Scientist: Which surface of the target does the binder cover?

Colleague: A mostly helical face of RaiA, a bacterial ribosome-associated translation inhibitor. It is rich in arginine and lysine, and the binder lays its second and third helices against it.

Scientist: Here is the target sequence: MRIDLTGTNIEINGELRALVAKRFAKIKRRVPEDVHCEVILAEEHNPKIAEGQKAEANLHIKGGTINAKAHERDMAAAVGRIADEVVRQLNRRGDRARARSRAGADTIRHGHPGSAV

And here is the starting design, a 94-residue minibinder: DDENRAILIAKIENTADKLIRAIADIAKGSGKQRKFYKNRFFDLADIFFDLVDDFEEEVEKITSKAAKAEAKAKQKPFDSLAKPFRKLKYRLLD

The two are predicted to dock like this:
């Protein structure tokens, strides 16, 4: 997975790059190596906004794009939330594919698993 | 900590063995048997990825430099195994 990391009102430094790489390891584990991901980090400078740290991901996979956004007080929390949401959406895509396969027109009866002993 | 990591290693290895068997069963099966083994493969793959996530999380809690490096060396083979499993998962979702 290639990550294009950009900032709005925030400098993308080595610490932020390491944070994103660390938190996105779970996504990297689940997707092909040629998958492109855009990550956009933003900081709201207005001190009256309590959750001024924004994170967005756009994961470009076969069959479409997964988008996740979060607003938090802390950038690590925002990045963690979008990573978790991307994983949840990846799992839902797999669940929908399995449900369609089980409901396929070719089979009326369910197969039984062989005993693993 | 050390107990939690040992439990996770055993679960990851057992799940990987089940994944390898499911792949072989997909290759041998036909019709509804193949569909059943594909669904088993998808479930096992997601479990495998979740277990490796949990193991990595436990590794990050280690404070000793030497112990952390040893645990990261244990993680590396699991991430190497994740590559063919995720590749096959995406091929079978077609």
């Amino acid at each position: 997975m290639r990550i294009d990391l950009t900032g709005t009102n925030i400098e993308i430094n080595g610490e932020l790059r390491a944070l994103v790489a660390k938190r996105f390891a779970k996504i990297k584990r689940r997707v092909p190596e040629d998958v492109h991901c855009e990550v956009i980090l933003a900081e709201e400078h207005n001190p009256k906004i309590a959750e001024g740290q924004k994170a967005e991901a756009n994961l470009h996979i076969k069959g479409g794009t997964i988008n996740a956004k979060a607003h938090e007080r802390d950038m690590a929390a925002a990045v963690g939330r979008i990573a978790d949401e991307v994983v949840r959406q990846l799992n839902r895509r797999g669940d929908r594919a399995r449900a369609r396969s089980r409901a396929g027109a070719d089979t009326i009866r369910h197969g039984h698993p062989g005993s693993a002993v | 900590d050390d107990e939690n990591r040992a439990i996770l290693i055993a679960k990851i290895e057992n799940t990987a063995d089940k994944l390898i068997r499911a792949i072989a069963d997909i290759a041998k099966g036909s019709g509804k048997q193949r569909k059943f083994y594909k669904n088993r493969f998808f479930d096992l793959a997601d479990i495998f990825f979740d277990l490796v996530d949990d193991f990595e999380e436990e590794v990050e809690k280690i404070t000793s430099k030497a112990a952390k490096a040893e645990a990261k060396a244990k993680q590396k083979p699991f991430d190497s195994l994740a590559k063919p499993f995720r590749k096959l998962k995406y091929r079978l979702l077609d």

How do they meet?

Colleague: The structures are computed, and every verdict on binding comes from assessing their interfaces, with nothing measured. The binder's Asp50, Asp53, Glu56 and Asp79 form salt bridges around the target's Arg29 and Arg30, while its Asp43 and Asp46 pair with the target's Arg98. Each round changes the binder and is compared with the incumbent, the best design so far.

Scientist: What does F36Y/D79K/R86E do?

Colleague: It is predicted to be very harmful, with no reliable placement of the binder. On helix 3, Asp79 normally pairs with the target's Arg29, and Arg86 with its Glu33. Reversing both charges could turn attraction into repulsion, though neither is tested alone. Phe36 has no steady contact to lose.

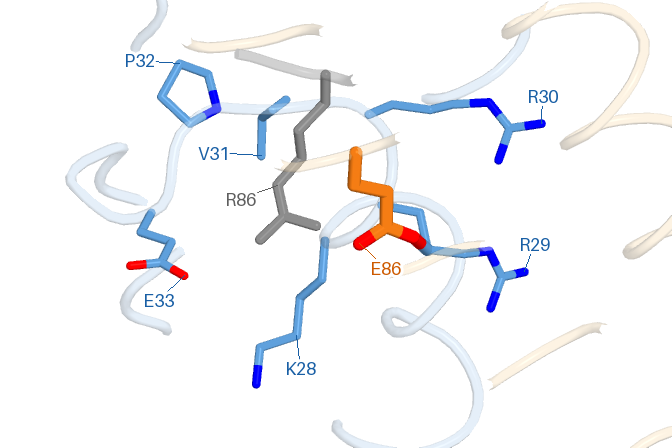
R86E near target residues Lys28 to Glu33, with the old side chain gray, the new one orange and the target blue. In every panel, a dashed line is a polar contact in that particular model; the text goes by what most predictions agree on, which may be fewer bonds.

Scientist: And R86H/Y90H/D94F?

Colleague: Predicted affinity falls sharply, again without a trustworthy complex. In the incumbent, Arg86 and Tyr90 cover the target's Val31 and Pro32 loop, and Asp94 pairs with its Lys62. Histidine is usually neutral and phenylalanine is uncharged, so lost charge pairing may contribute.

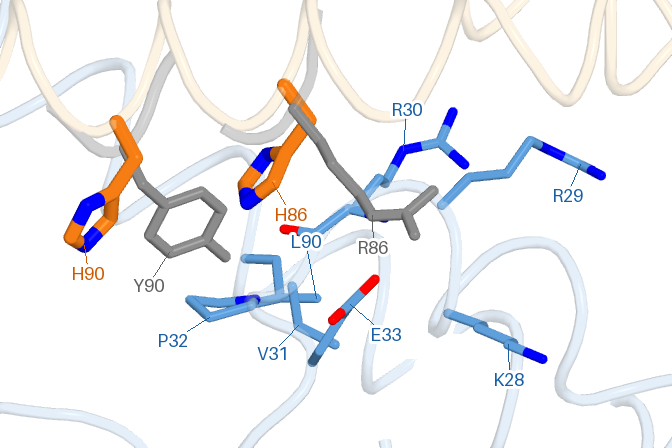
R86H and Y90H near target residues Lys28 to Glu33 and Leu90.

Scientist: How does G29S/K35Q/E56Q fare?

Colleague: It is expected to be a weaker binder. Gln56, on helix 2, trades a salt bridge with the target's Arg29 for hydrogen bonds to that arginine and the Lys22 backbone. Binder position 29 stays out of contact, and 35 still only grazes the target's Ser101. The binder shifts and its Phe49 leaves Arg29, but no single substitution can be blamed.

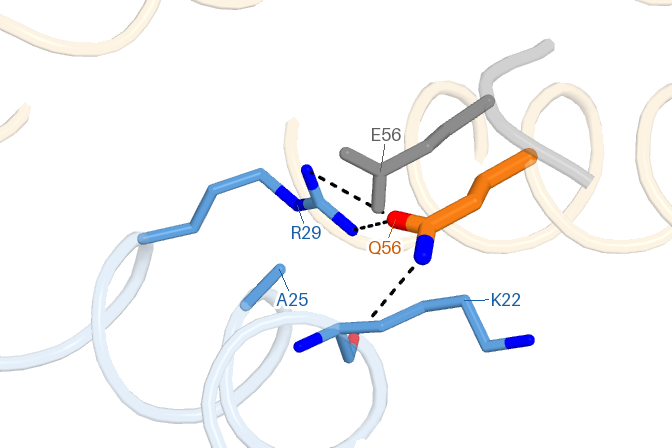
E56Q with the target's Lys22, Ala25 and Arg29.

Scientist: What about D53N/L93K?

Colleague: That pair is predicted to diminish binding greatly, leaving the binder's position uncertain. Asp53 lies against the target's Lys26 and bridges Arg29 and Arg30, and asparagine keeps its shape without its charge. Leu93 only brushes the target, but lysine there adds positive charge near a basic surface. Either could matter.

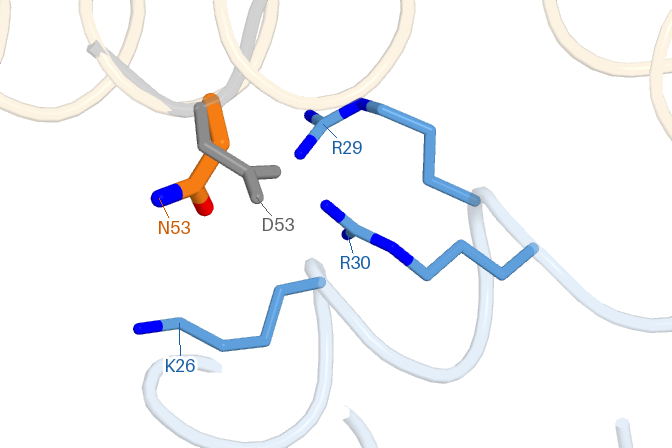
D53N, laid onto the earlier design's pose, with the target's Lys26, Arg29 and Arg30.

Scientist: What happens with F36I?

Colleague: It is predicted to be harmless, though no gain, so the incumbent stays. Neither side chain at this helix 2 position makes steady contact, which probably explains the tolerance. The binder shifts, and its Asp43 adds packing against the target's Arg98.

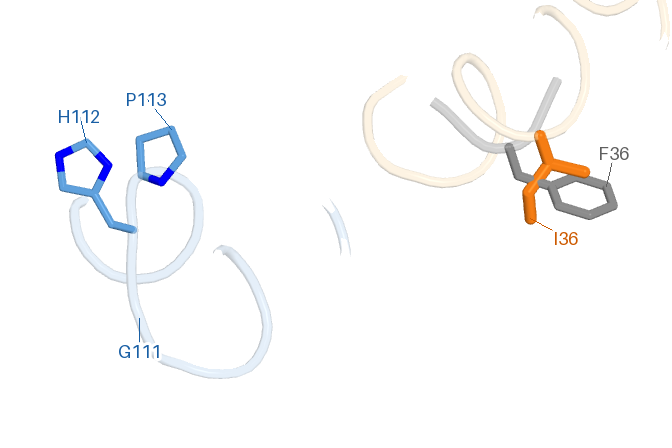
F36I with the target's Gly111, His112 and Pro113.

Scientist: And K83Y/D94N?

Colleague: Expect a much weaker binder. Tyr83 rests against the target's Glu33 but cannot keep lysine's salt bridge, and Asn94 lets go of the target's Lys62. New contacts from the binder's Arg86 and Tyr90 apparently do not make up for the lost charge pairs.

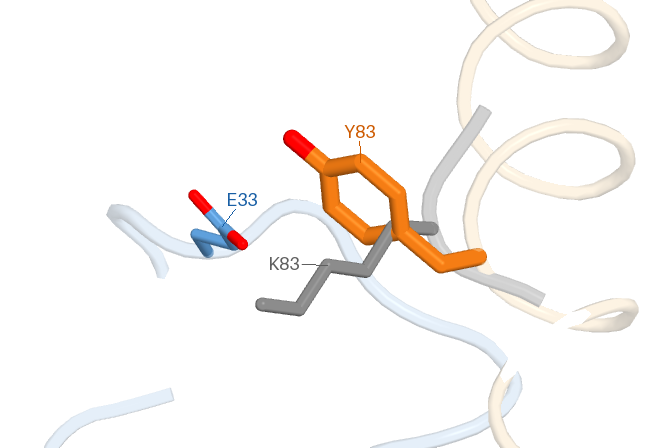
K83Y beside the target's Glu33.

Scientist: What comes of D50Y/V52Q/E56I?

Colleague: Predicted affinity falls. Tyr50 gives up the salt bridge to the target's Arg30 and reaches its Val87 and Asn91 instead. Gln52 hardly meets Arg29, where valine sat snugly, and Ile56 touches that arginine without pairing with its charge. The binder's Glu60 also loses the target's Lys22. Removing acids from this basic patch is a plausible cost.

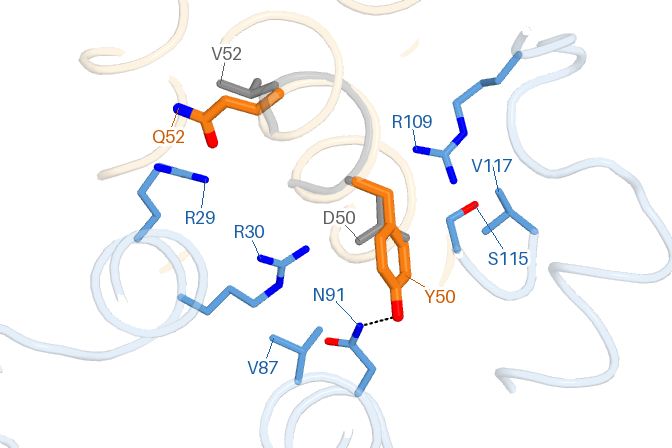
D50Y and V52Q, with the old binder laid onto the new pose, among target residues including Arg29, Arg30, Val87 and Asn91.

Scientist: What does R86K give?

Colleague: It is predicted to be harmful. Lysine keeps arginine's contacts with the target's Arg30, Val31 and Glu33, and adds a hydrogen bond to the Lys28 backbone. However, the binder shifts and its Lys83 loses the salt bridge to Glu33. That may be the cost: even a conservative substitution can disturb a neighbour.

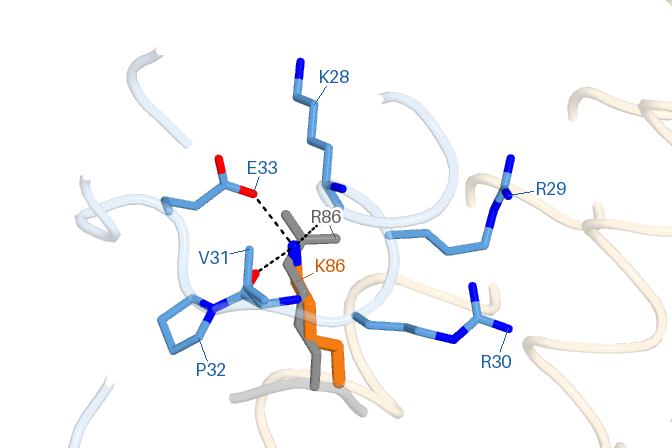
R86K with target residues Lys28 to Glu33.

Scientist: And E56W?

Colleague: Predicted affinity drops steeply, and no dependable binding arrangement emerges. Glu56's salt bridge to the target's Arg29 is necessarily gone, and the bulky indole may not fit against the target helix.

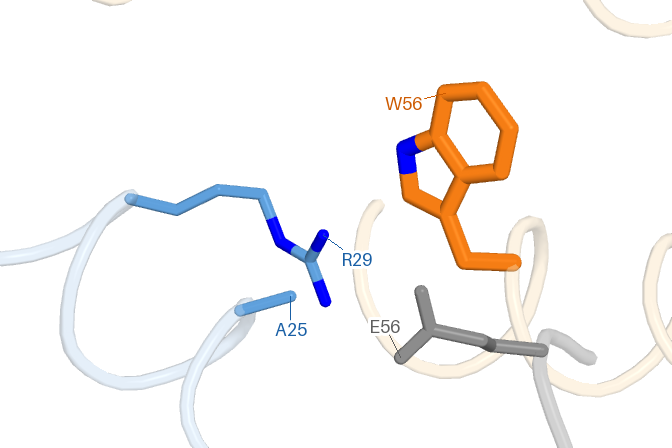
E56W near the target's Ala25 and Arg29.

Scientist: How about R86T?

Colleague: This is predicted to boost binding, and it becomes the incumbent. Threonine gives up the salt bridge to the target's Glu33. It hydrogen-bonds to the backbone of Arg29 instead of Val31, and nestles against Arg30, Val31 and Pro32. A short, neutral side chain seems to suit this loop better than the long, positive arginine or lysine.

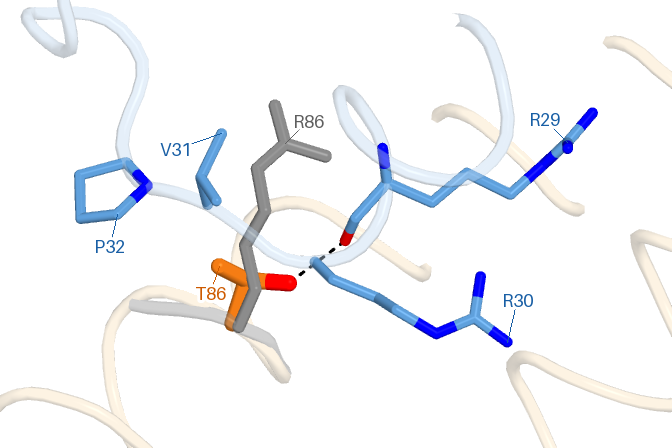
R86T, with the old binder laid onto the new pose, beside the target's Arg29, Arg30, Val31 and Pro32.

Scientist: With Thr86 in place, what does E60T/K89R/D94E do?

Colleague: The result is expected to be a weaker binder. Thr60 loses glutamate's salt bridge to the target's Lys22, and Glu94 touches its Lys62 without the bridge that aspartate makes. Arg89 hydrogen-bonds to the target's Leu90 backbone, where lysine hardly reaches the target, but the lost charge pairs seem to count for more.

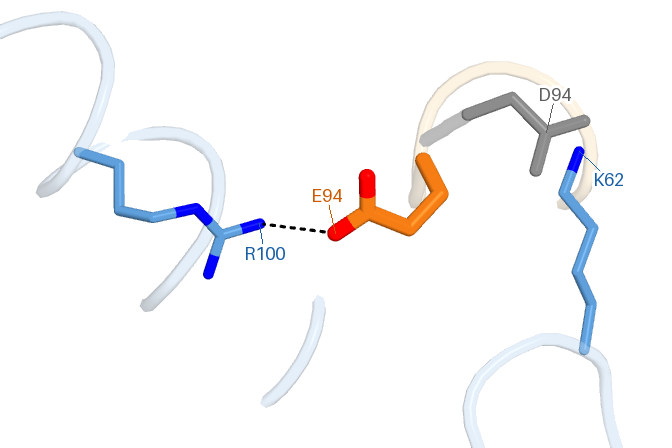
D94E, with the old binder laid onto the new pose, near the target's Lys62 and Arg100.

Scientist: And D50E/T86Y?

Colleague: Together they are predicted to be very harmful. Glu50 keeps the negative charge yet only skims the target's Arg30, losing the salt bridge. Tyr86 covers the target from Arg29 to Pro32 but lacks threonine's hydrogen bond to the backbone. Both larger side chains may spoil the local geometry.

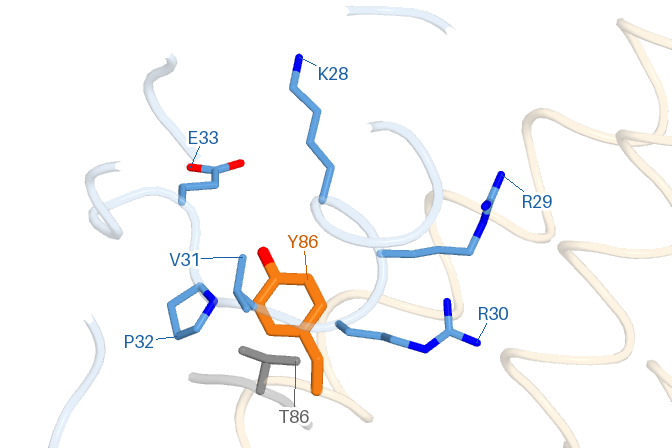
T86Y with target residues Lys28 to Glu33.

Scientist: What about F49R?

Colleague: It is predicted to diminish binding severely, and the binder has no convincing placement. Phe49, on helix 2, lies against the target's Arg29 and Arg30. Another arginine there would probably be repelled.

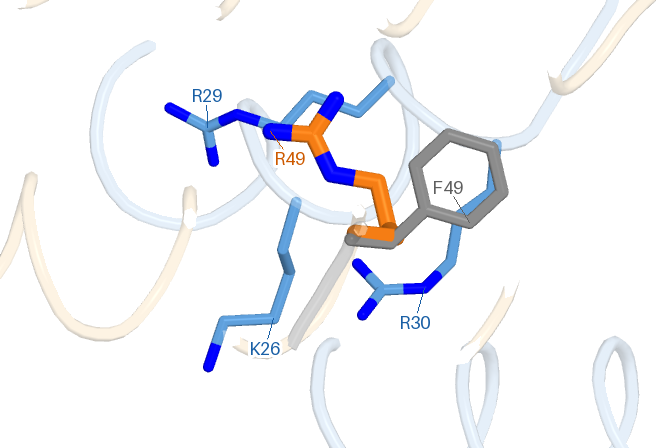
F49R, laid onto the earlier design's pose, with the target's Lys26, Arg29 and Arg30.

Scientist: How does F49L/E56Q fare?

Colleague: Predicted affinity rises, and both substitutions carry forward. Leu49 keeps a nonpolar surface against the target's Arg29 and Arg30. Gln56 again exchanges its salt bridge for hydrogen bonds to Arg29 and the Lys22 backbone. As the binder shifts, its Asn39 gains a hydrogen bond to the target's Arg98 and its Leu93 settles against Ala97. E56Q also appears in an earlier, unfavorable combination, so neither substitution can take the credit alone.

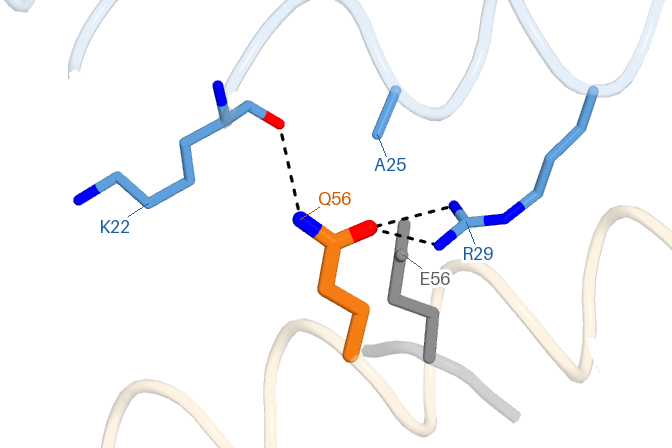
E56Q alongside the target's Lys22, Ala25 and Arg29.

Scientist: What does D79S do to that design?

Colleague: It is expected to make a far weaker binder. Serine loses the salt bridge to the target's Arg29 and makes no steady contact. The hydrogen bonds from the binder's Gln56 go too, as does the one from its Asn39. This suggests that Asp79 helps hold the wider arrangement together.

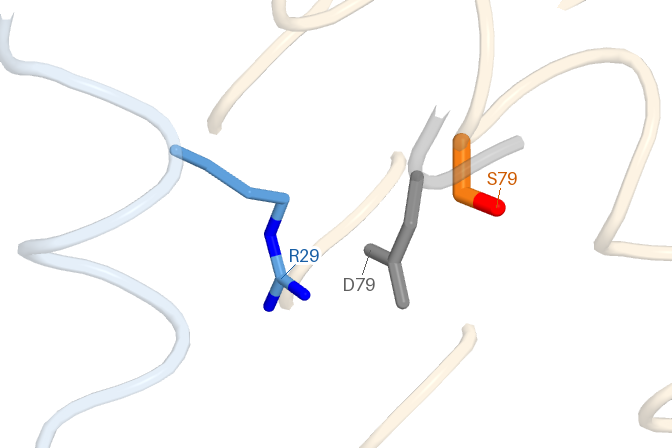
D79S near the target's Arg29.

Scientist: And V52D/Q75W?

Colleague: Predicted affinity falls a long way. Asp52 replaces valine's nonpolar contact with a salt bridge to the target's Arg29, while Trp75, like glutamine, only brushes it. The binder moves, and its Gln56 and Glu60 lose contacts with the target's Lys22. Another acid may crowd those already around Arg29, although tryptophan could also be responsible.

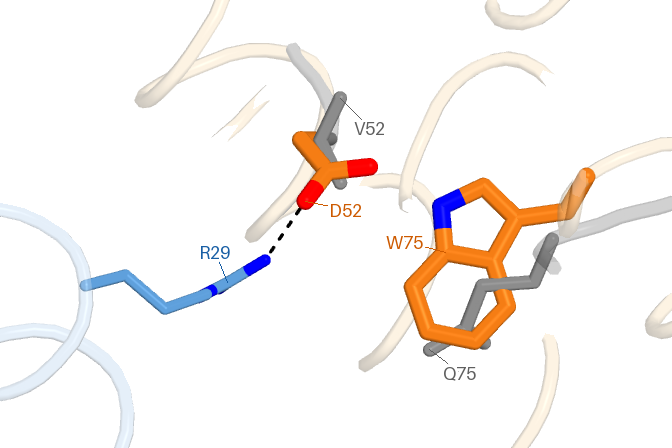
V52D and Q75W, with the old binder laid onto the new pose, beside the target's Arg29.

Scientist: What comes of K35E/N39Q/D54E?

Colleague: The set is predicted to be helpful and becomes the incumbent. Lys35 bonds to the target's Ser101 backbone, whereas Glu35 hydrogen-bonds to the serine itself and rests against it and Ala105. Asn39 bonds to the target's Arg98 through its own backbone, while the longer Gln39 bonds to Arg98, its backbone and Arg102. Position 54 has no steady contact either way. Less positive charge and more hydrogen bonding plausibly suit this basic helix, but the contributions cannot be separated.

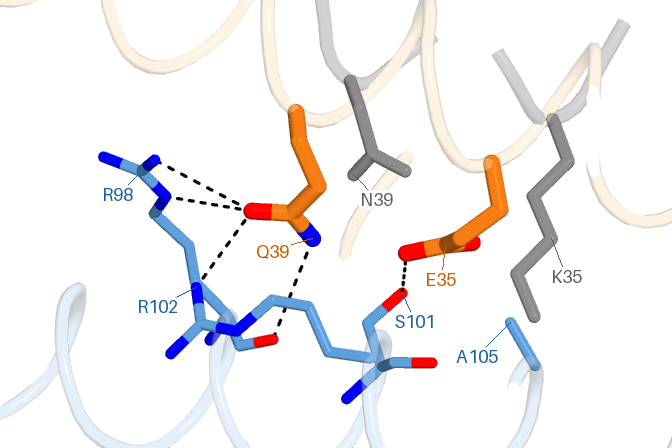
N39Q and K35E with the target's Arg98, Ser101, Arg102 and Ala105.

Scientist: And K11L/N14D/P77K?

Colleague: Predicted affinity holds about level, so the incumbent stays. Positions 11 and 14 on helix 1 and 77 on helix 3 make no steady target contact before or after, which fits that outcome.

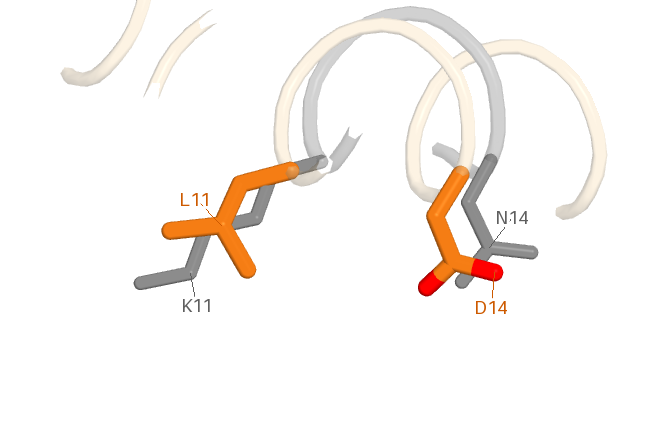
K11L and N14D, with no target residue close enough to be drawn.

Scientist: Which design is best overall?

Colleague: The one carrying K35E/N39Q/F49L/D54E/E56Q/R86T. It is expected to be a much stronger binder than the start, and its interface is modelled with confidence.

Its sequence is: DDENRAILIAKIENTADKLIRAIADIAKGSGKQREFYKQRFFDLADIFLDLVDEFQEEVEKITSKAAKAEAKAKQKPFDSLAKPFTKLKYRLLD

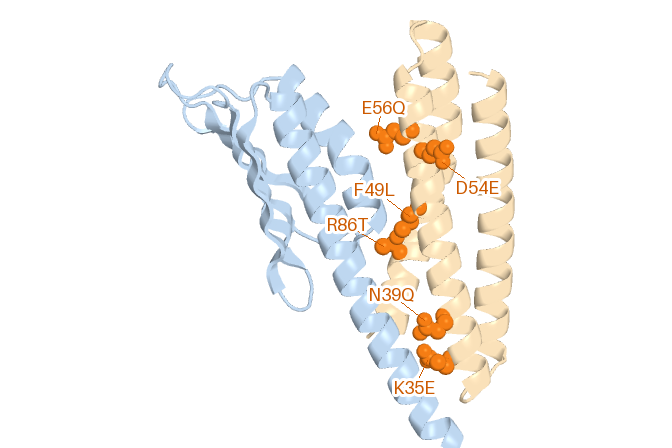
The final complex, with the target pale blue, the binder pale orange and side chains that differ from the start as orange spheres.

Scientist: So what does this target want from a binder?

Colleague: The predictions favor well-placed acids with compact neutral residues between them. Around the target's Arg29 and Arg30, that means aspartates at binder positions 50, 53 and 79, nonpolar Leu49 and Val52, and hydrogen bonding from Gln56. The target's loop suits a small, polar Thr86 with Tyr90 beside it, while the binder's Lys83 and Asp94 pair with the target's Glu33 and Lys62. Along the target helix from Arg98 to Ala105, the favored design offers Asp43, Asp46, Phe42 and hydrogen bonds from Glu35 and Gln39.

Single substitutions argue against arginine at 49, tryptophan at 56, lysine at 86 and serine at 79. Combinations suggest, less firmly, avoiding other losses of the aspartates, bulk at 86 and an extra acid at 52. The predictions favor charges in the right geometry, and an added salt bridge does not by itself mean a better design.